The target was a transposase zinc-ribbon domain-containing protein from Bacteroidota.

Target sequence, possibly a single domain of the protein: MKERFLDQNFRLSHFQTDVWIICPCCLKKATTKVDYEGKHAKLTCLHCGYNKETSTGDLHMAADGYFGAELWLQAPFKDEMFWAFNFEHLLYLESYISANLREHKDRSHYTLLEKLPKFYHLAKNREALLKLIEKLKNKN

Starting nanobody, numbered sequentially along its chain: QLQLVESGGGLVQAGGSLRLSCTASGSTNSMGWFRQGPGKEREFVAYIFKTGAITYYADSVKGRFTISRDNAKNTLYLQMNSLKSEDTAVYYCAAFNLALGGRNVWGKGTRVTVSS

Co-folded model of the target and the binder:
């Protein structure tokens, strides 16, 4: 069955405000969130109860950055590193990689797909990347 | 800019041991070791999270190699035991900056030659 990928022109910043990380206390999955308007970021681990909050000031970055946290969704792929901020981001990458037909709209220099390293685009990597993504989905 | 410098490579007989080091010019998140053998593509060996508590190994090195790090010294280690001729390669240290596209930073490599 052929799936056609329709590029939604998402920027990487679309996914960056809710980021899954490795809890610095218990090493299980935790969540970081940032509210740019409120200038506030929060780390919450529901497994061990570890919490941390901080003011962002004028610094605009992904939610994990305010805590120096490591991403939950990361794994080596050949000599590269595959990663995603959260499950929505992972699924977006999966739908792109799995599609037999990849339609690229008029060039946009700002979309996350246009900025991806070359290895994401290579058909020879598709099966292996999809297996890696499946492992990351089950990491919970 | 972050810089990585590997050391500890050399010539060793099969069955022997070597310890590789990689000093980073600043603090890092996850780090890893990769290698490129003669006529081969660069391949994953091991990597370690910033906490040091989570590690991963390629199947070919499990039980023989141990990755570790000392965050106070910004240094990554690879203890290589029971070396085989197949381990002959240039070994590269890498640090993973996953923000803004996940760019890797690579060292220049250190050569390991395992003689029979």
């Amino acid at each position: 069955m052929k799936e056609r990928f329709l590029d939604q022109n998402f920027r990487l910043s679309h996914f960056q405000t809710d980021v899954w990380i490795i809890c610095p206390c218990c090493l299980k999955k935790a969540t970081t969130k940032v509210d740019y308007e409120g200038k506030h970021a929060k780390l919450t681990c529901l497994h061990c109860g570890y919490n941390k909050e901080t003011s962002t000031g004028d610094l605009h970055m992904a939610a994990d950055g305010y805590f120096g946290a490591e991403l939950w969704l990361q794994a080596p792929f050949k000599d590269e590193m595959f990663w995603a901020f959260n499950f929505e981001h992972l699924l977006y990458l999966e739908s792109y990689i799995s599609a037999n037909l990849r339609e690229h709209k008029d060039r946009s220099h700002y979309t996350l797909l246009e900025k991806l390293p070359k290895f994401y685009h290579l058909a020879k990597n598709r099966e292996a990347l999809l297996k890696l993504i499946e492992k990351l989905k089950n990491k919970n | 800019q972050l810089q990585l410098v590997e050391s500890g490579g050399g010539l060793v007989q099969a069955g022997g041991s070597l310890r590789l080091s990689c000093t980073a010019s600043g603090s890092t998140n996850s780090m890893g070791w990769f290698r490129q053998g003669p006529g081969k593509e660069r391949e994953f060996v091991a990597y370690i999270f910033k906490t040091g508590a989570i590690t991963y190994y390629a199947d070919s090195v499990k039980g023989r190699f141990t990755i570790s790090r000392d965050n106070a010294k910004n240094t990554l280690y690879l203890q290589m035991n029971s070396l085989k001729s197949e381990d002959t390669a240039v070994y590269y240290c890498a640090a993973f900056n996953l923000a803004l596209g996940g760019r890797n930073v690579w060292g220049k490599g250190t050569r390991v030659t395992v003689s029979s």

All structures and binding effects described here were predicted by computation, and none was measured.

## Variant 1: Y47L and L100V

In the starting nanobody, the first reference, Tyr47 rested against target Pro76 and Met81, while Leu100 only grazed target Leu12. The variant carrying Y47L and L100V was predicted to bind less strongly than the reference and was set aside. It could not be placed reliably on the target. Leucine may have covered the proline and methionine less well than an aromatic ring, although the swaps were not tested separately.

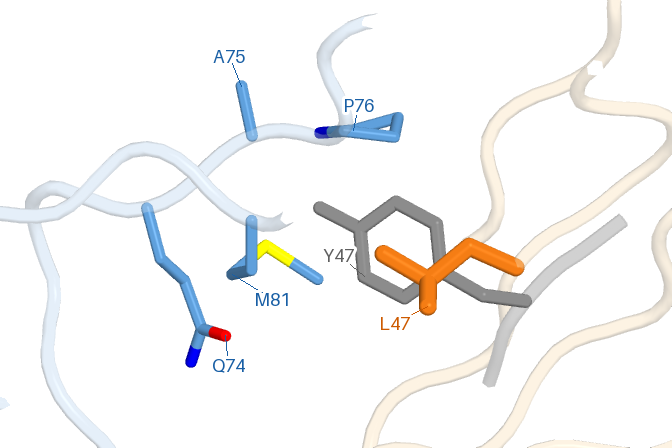
Y47L near target Gln74, Pro76 and Met81, with the old side chain gray, the new one orange and target residues blue. Each close-up shows one of several predicted models, with close polar atoms joined by dashes; the text counts only contacts that most of the models share.

## Variant 2: F49L, N97D and N104F

Binder Phe49 lay against target Ile22, Glu70 and Gln74, Asn97 had no lasting contact, and Asn104 brushed target Asp79 and Glu80. Together, F49L, N97D and N104F enhanced predicted affinity, and this variant became the reference.

Leu49 kept target Ile22 and Glu70, while Phe104 settled against target Asp79, Glu80 and Met81. Nearby, binder Phe96 gained target Trp83, and binder Leu98 left target Gln74 and Met81. The extra surface covered by the ring at 104 offered a plausible explanation, but the gain belonged to the three swaps jointly.

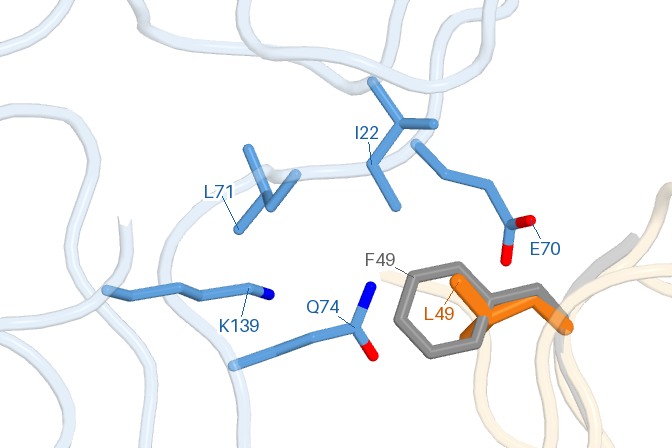
F49L beside target Ile22, Glu70 and Gln74.

## Variant 3: S30Y, K50Y and Y56Q

Binder Ser30 and the backbone of Lys50 both hydrogen-bonded to target Glu70, and binder Tyr56 just reached target Lys139. For this binder, S30Y, K50Y and Y56Q greatly hindered modelled binding, so variant 2 remained the reference. No dependable bound arrangement emerged. One possibility was that tyrosine, despite its hydroxyl, was too long to reproduce the close hydrogen bond of Ser30.

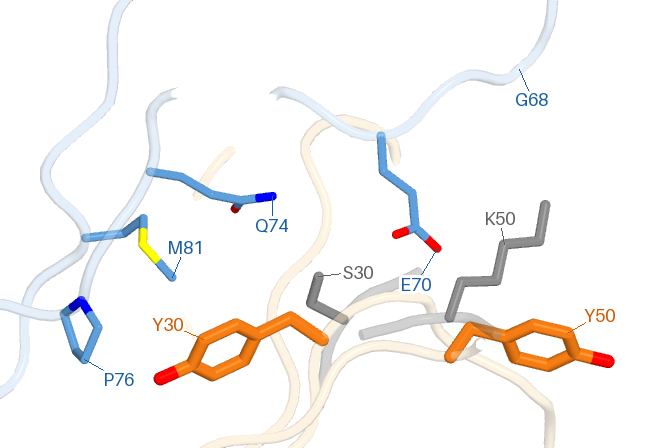
S30Y and K50Y near target Gly68, Glu70 and Gln74.

## Variant 4: L98S and G102P

Binder Leu98 sat against target Leu71 and Trp83, and binder Gly102 lightly touched the same tryptophan. With L98S and G102P, the nanobody was predicted to bind far less strongly, and neither swap was kept. Pro102 did lean on target Trp83, but Ser98 made only a glancing contact with target Asp64. A small polar residue probably left the hydrophobic patch poorly covered, and proline may also have constrained the loop.

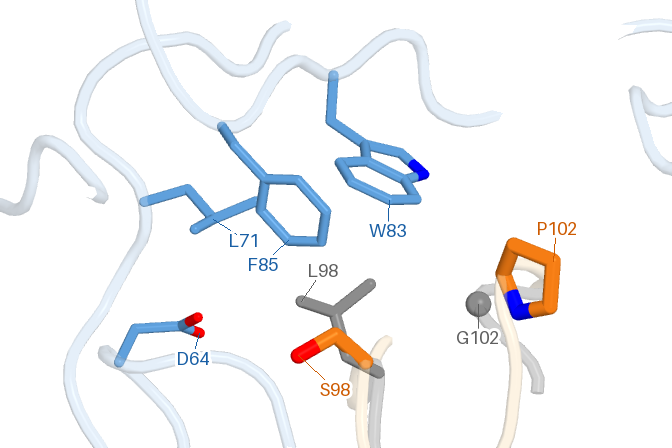
L98S and G102P with target Asp64, Leu71, Trp83 and Phe85.

## Variant 5: S30R and F104H

S30R replaced the serine bonded to target Glu70, and F104H the ring lying across target Asp79, Glu80 and Met81. The pair sharply reduced computed affinity and was discarded. The binding geometry was too uncertain to assign contacts. Arginine might seem suited to a neighbouring glutamate, but its bulk could have outweighed the attraction, while histidine offered a smaller, more polar ring.

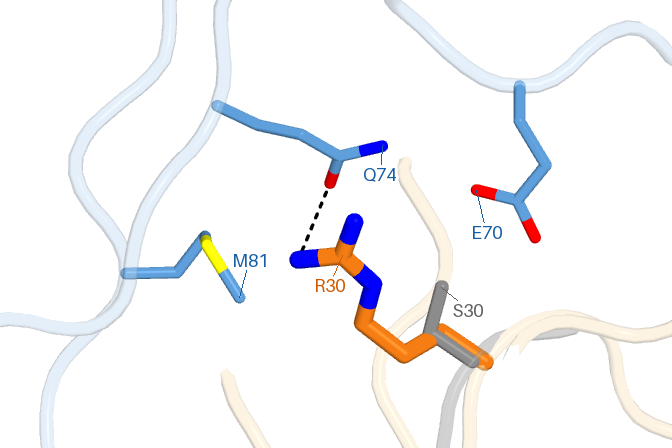
S30R near target Glu70, Gln74 and Met81.

## Variant 6: L49F, F96M and D97N

Binder Leu49 touched target Ile22 and Glu70, binder Phe96 touched target Met81 and Trp83, and binder Asp97 had no regular partner. Combining F96M with the reversions L49F and D97N severely hindered predicted binding, leaving the reference unchanged. No trustworthy complex was obtained. Phe104 was still present, so that ring was evidently not sufficient. Losing the rigid aromatic face at 96 may have mattered.

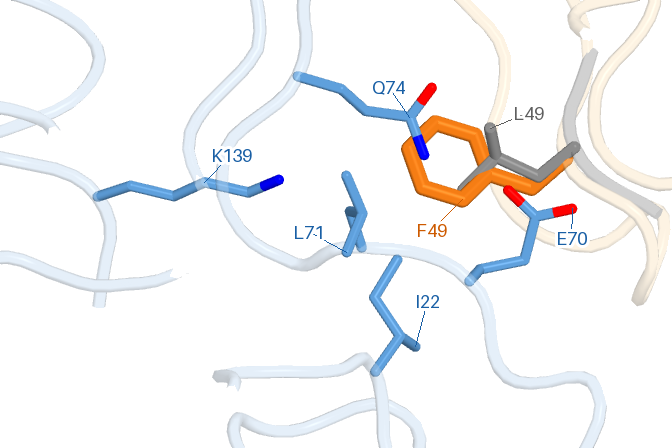
L49F beside target Ile22, Glu70 and Gln74.

## Variant 7: L49R, F96D and F104Y

L49R and F96D introduced charges where the binder had met target Ile22 and Glu70, and target Met81 and Trp83, respectively. F104Y added a hydroxyl to the ring facing target Asp79, Glu80 and Met81. The variant was expected to bind far less strongly than the reference and was dropped. Its position on the target was unresolved, but burying aspartate against methionine and tryptophan would probably be costly.

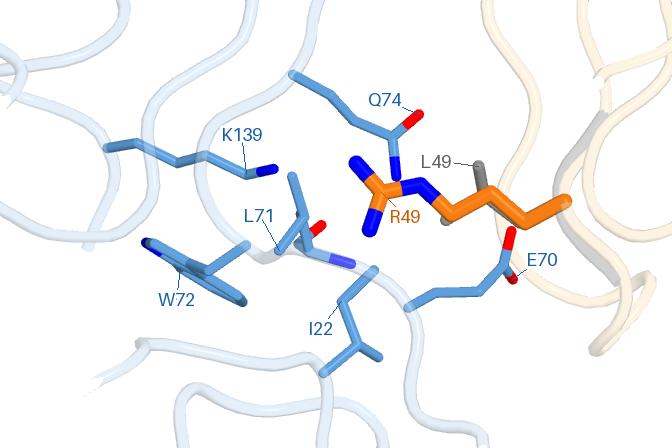
L49R, laid onto the earlier design's pose, near target Ile22, Glu70 and Gln74.

## Variant 8: D97G and F104N

Binder Asp97 made no consistent contact, whereas Phe104 covered target Asp79, Glu80 and Met81. The D97G and F104N swaps reduced predicted affinity and were not retained.

Neither new residue engaged the target steadily, and the loop's contacts shifted. Binder Phe96 lost target Trp83, binder Leu98 traded target Leu71 for Met81, and binder Ala99 picked up target Trp83 and Phe85. These additions apparently did not make up for the lost packing.

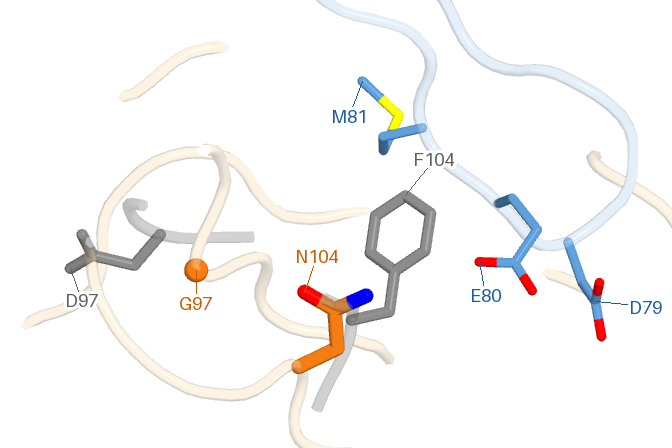
F104N and D97G with target Asp79, Glu80 and Met81.

## Variant 9: K50R and L98V

Binder Lys50 bonded to target Glu70 through its backbone, and binder Leu98 lay on target Leu71 and Trp83. K50R with L98V was roughly binding-neutral in the prediction, and variant 2 stayed the reference. Arg50 preserved the backbone bond, while Val98 held both hydrophobic partners and added target Phe85. The conservative swaps seemed to maintain the existing interactions, with no net benefit from the added contact.

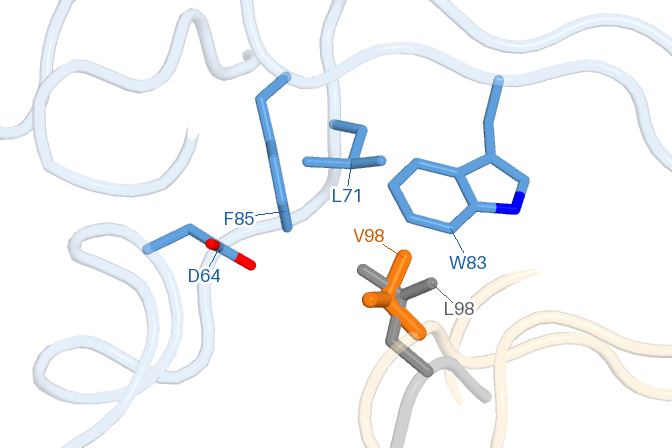
L98V near target Leu71, Trp83 and Phe85.

## Variant 10: K50N and F104N

K50N altered the residue whose backbone bonded to target Glu70, and F104N removed the ring from target Asp79, Glu80 and Met81. The variant bound less strongly than the reference in the model and was set aside. Asn50 touched target Glu70 without the hydrogen bond, Asn104 only skimmed target Asp79 and Met81, and binder Tyr47 lost target Pro76. Either swap could have contributed, although the result echoed variant 8, which shared F104N.

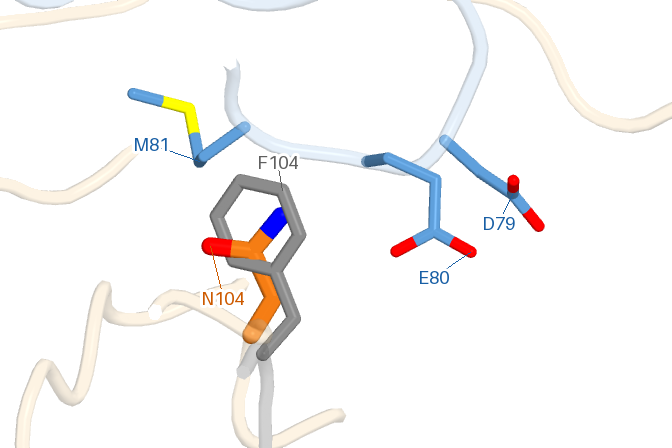
F104N beside target Asp79, Glu80 and Met81.

## Variant 11: S30Y and L49Y

Binder Ser30 hydrogen-bonded to target Glu70, and binder Leu49 contacted that glutamate and target Ile22. S30Y and L49Y greatly reduced predicted affinity, and the reference stood. The nanobody found no well-defined placement. Two large rings may have crowded the space around the glutamate, consistent with the earlier variants that enlarged residue 30.

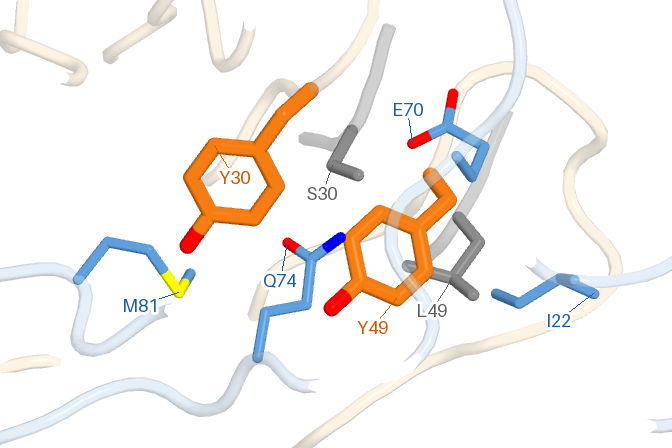
L49Y and S30Y with target Ile22, Glu70, Gln74 and Met81.

## Variant 12: T51V and A53G

Binder Thr51 rested on target Leu27, which binder Ala53 scarcely reached. T51V with A53G helped predicted binding, and both swaps passed into a new reference. Val51 formed a backbone hydrogen bond to target Glu70 in place of the leucine contact, and Gly53 had no stable partner. Because the new bond involved the main chain, an adjustment of the loop, perhaps eased by glycine, seemed likelier than a simple hydrophobic gain.

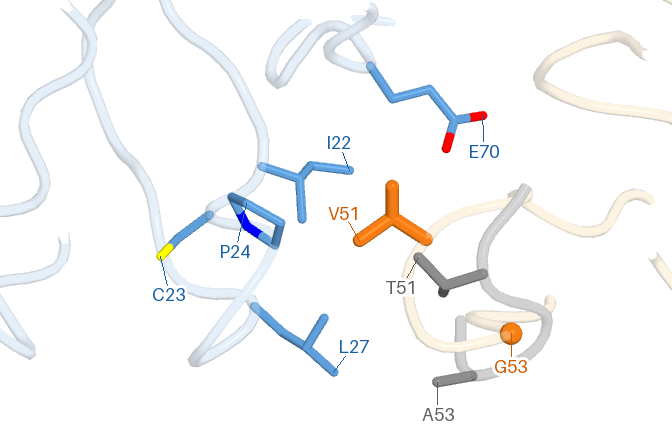
T51V and A53G near target Ile22, Pro24, Leu27 and Glu70.

## Variant 13: N29Y and F104R

Binder Asn29 lay against target Glu70, and binder Phe104 against target Asp79, Glu80 and Met81. The N29Y and F104R variant was predicted to bind far less strongly than variant 12, which remained the reference. Without a reliable structure, the cause was unclear. A positive charge at the position facing two acidic residues did not rescue this pair, hinting that the site valued nonpolar packing over charge matching.

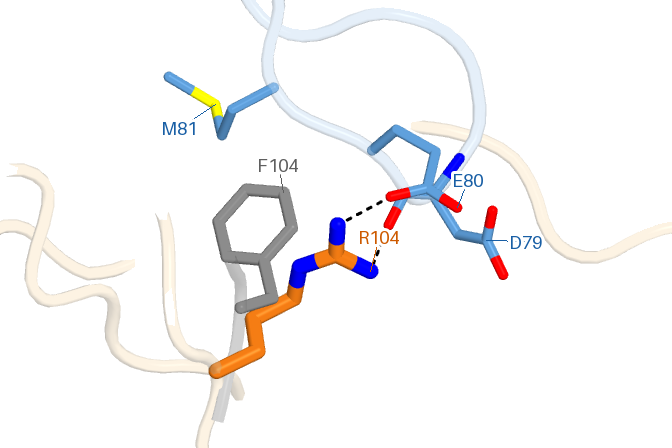
F104R beside target Asp79, Glu80 and Met81.

## Variant 14: N29V and Y47R

In the reference, binder Asn29 touched target Glu70, while binder Tyr47 hydrogen-bonded to target Gln74 and covered target Pro76 and Met81. N29V and Y47R reduced modelled affinity by a large margin and were discarded.

Arg47 kept the glutamine bond and the methionine contact but lost the proline. Val29 made no lasting contact, and binder Ser30 lost its backbone bond to target Glu70. These losses presumably outweighed new packing by binder Lys50 on target Glu70 and binder Ile54 on target Ile22.

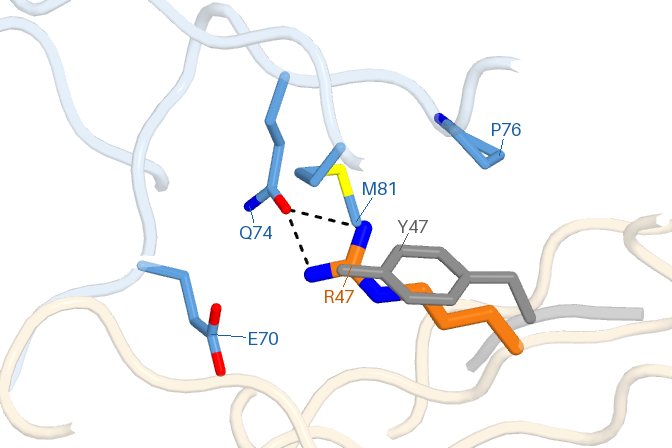
Y47R with target Glu70, Gln74, Pro76 and Met81.

## Variant 15: I54V and F96V

Binder Ile54 had no persistent contact in the reference, whereas Phe96 pressed against target Met81 and Trp83. I54V with F96V strongly hindered computed binding, and neither was carried forward. No convincing complex was found. The shortening at 96 was the likelier cause, since valine could hardly span the same two side chains.

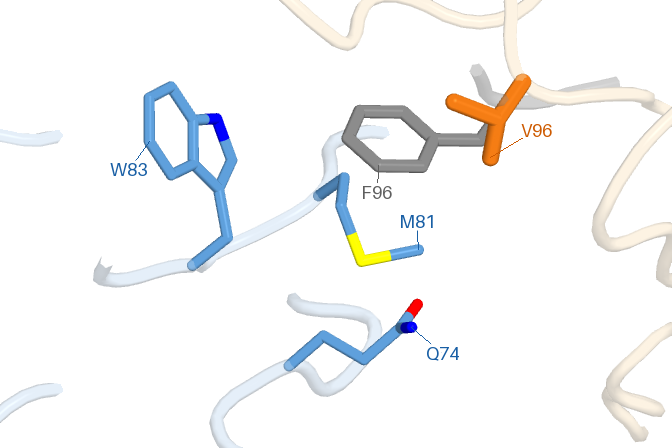
F96V near target Gln74, Met81 and Trp83.

## Variant 16: K50A and V51Y

Binder Lys50 and Val51 both held target Glu70 through backbone hydrogen bonds. With K50A and V51Y, the variant was predicted to bind more strongly than the reference and replaced it.

Ala50 kept its bond and also nestled against the glutamate. Tyr51 lay against target Ile22, Pro24, Ala69 and Glu70 and hydrogen-bonded to the target backbone at Ile22 and Glu70. Binder Ile54 gained target Ile22, and binder Asn29 exchanged its glutamate contact for a bond to the backbone of target Ala69. Tyrosine probably suited a site offering both nonpolar surface and main-chain partners, although its effect was not separated from that of alanine.

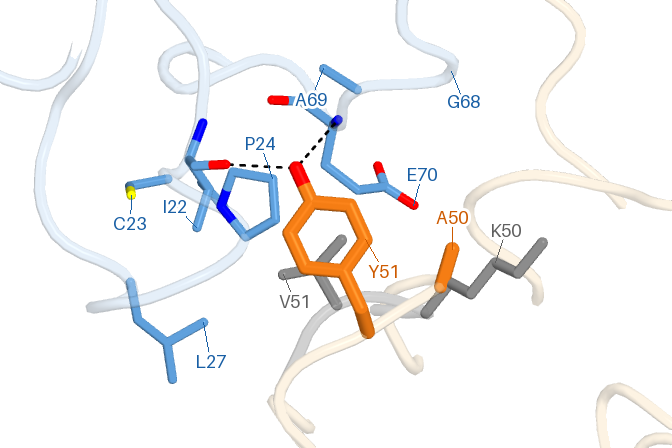
V51Y and K50A with target Ile22, Pro24, Ala69 and Glu70.

## Variant 17: Y47F, L98I and F104N

Binder Tyr47 bonded to target Gln74 and covered target Pro76 and Met81. Binder Leu98 met target Leu71 and Trp83, and binder Phe104 met target Asp79, Glu80 and Met81. Y47F, L98I and F104N together reduced predicted affinity and were not kept. Phe47 and Ile98 preserved the packing, but the bond to the glutamine disappeared and Asn104 only brushed the two acidic residues. The missing hydroxyl at 47, the missing ring at 104, or both could have been responsible.

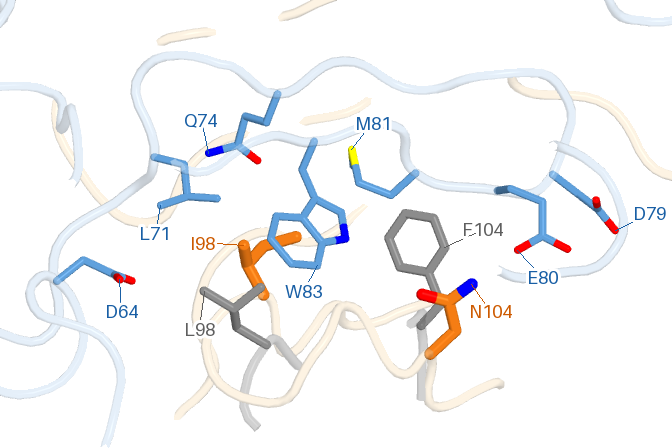
L98I and F104N near target Leu71, Asp79, Glu80, Met81 and Trp83.

## The final design and the target's preferences

Variant 16 was the best design overall and was predicted to bind far more strongly than the starting nanobody. It carried F49L, K50A, T51Y, A53G, N97D and N104F.

Final sequence: QLQLVESGGGLVQAGGSLRLSCTASGSTNSMGWFRQGPGKEREFVAYILAYGGITYYADSVKGRFTISRDNAKNTLYLQMNSLKSEDTAVYYCAAFDLALGGRFVWGKGTRVTVSS

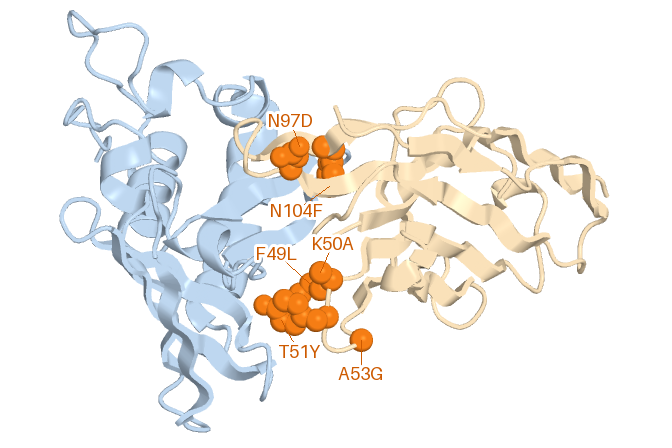
The final complex, with the target pale blue, the binder pale orange and side chains that differ from the start as orange spheres.

The predictions favored a binder that surrounded target Glu70 with hydrogen bonds, using a small serine at 30, the backbone at 50 and a tyrosine at 51 that also reached target Ile22 and Pro24. Leucine at 49 fitted alongside them. Around target Met81 and Trp83, they favored phenylalanines at binder positions 96 and 104 and a branched aliphatic residue, leucine or valine, at 98. Binder Tyr47 combined packing on target Pro76 with a bond to target Gln74. Binder Phe34, Arg42 and Trp106 gathered around target Asp79, the arginine forming a salt bridge, and binder Phe44 lay on target Pro76, but these were never varied.

The predictions disfavored variants with bulky residues at 30, serine at 98, or replacements for Tyr47, Phe96 or Phe104, even when a new positive charge appeared to complement an acidic neighbour. Because every variant combined swaps, these preferences remain inferences from recurring patterns.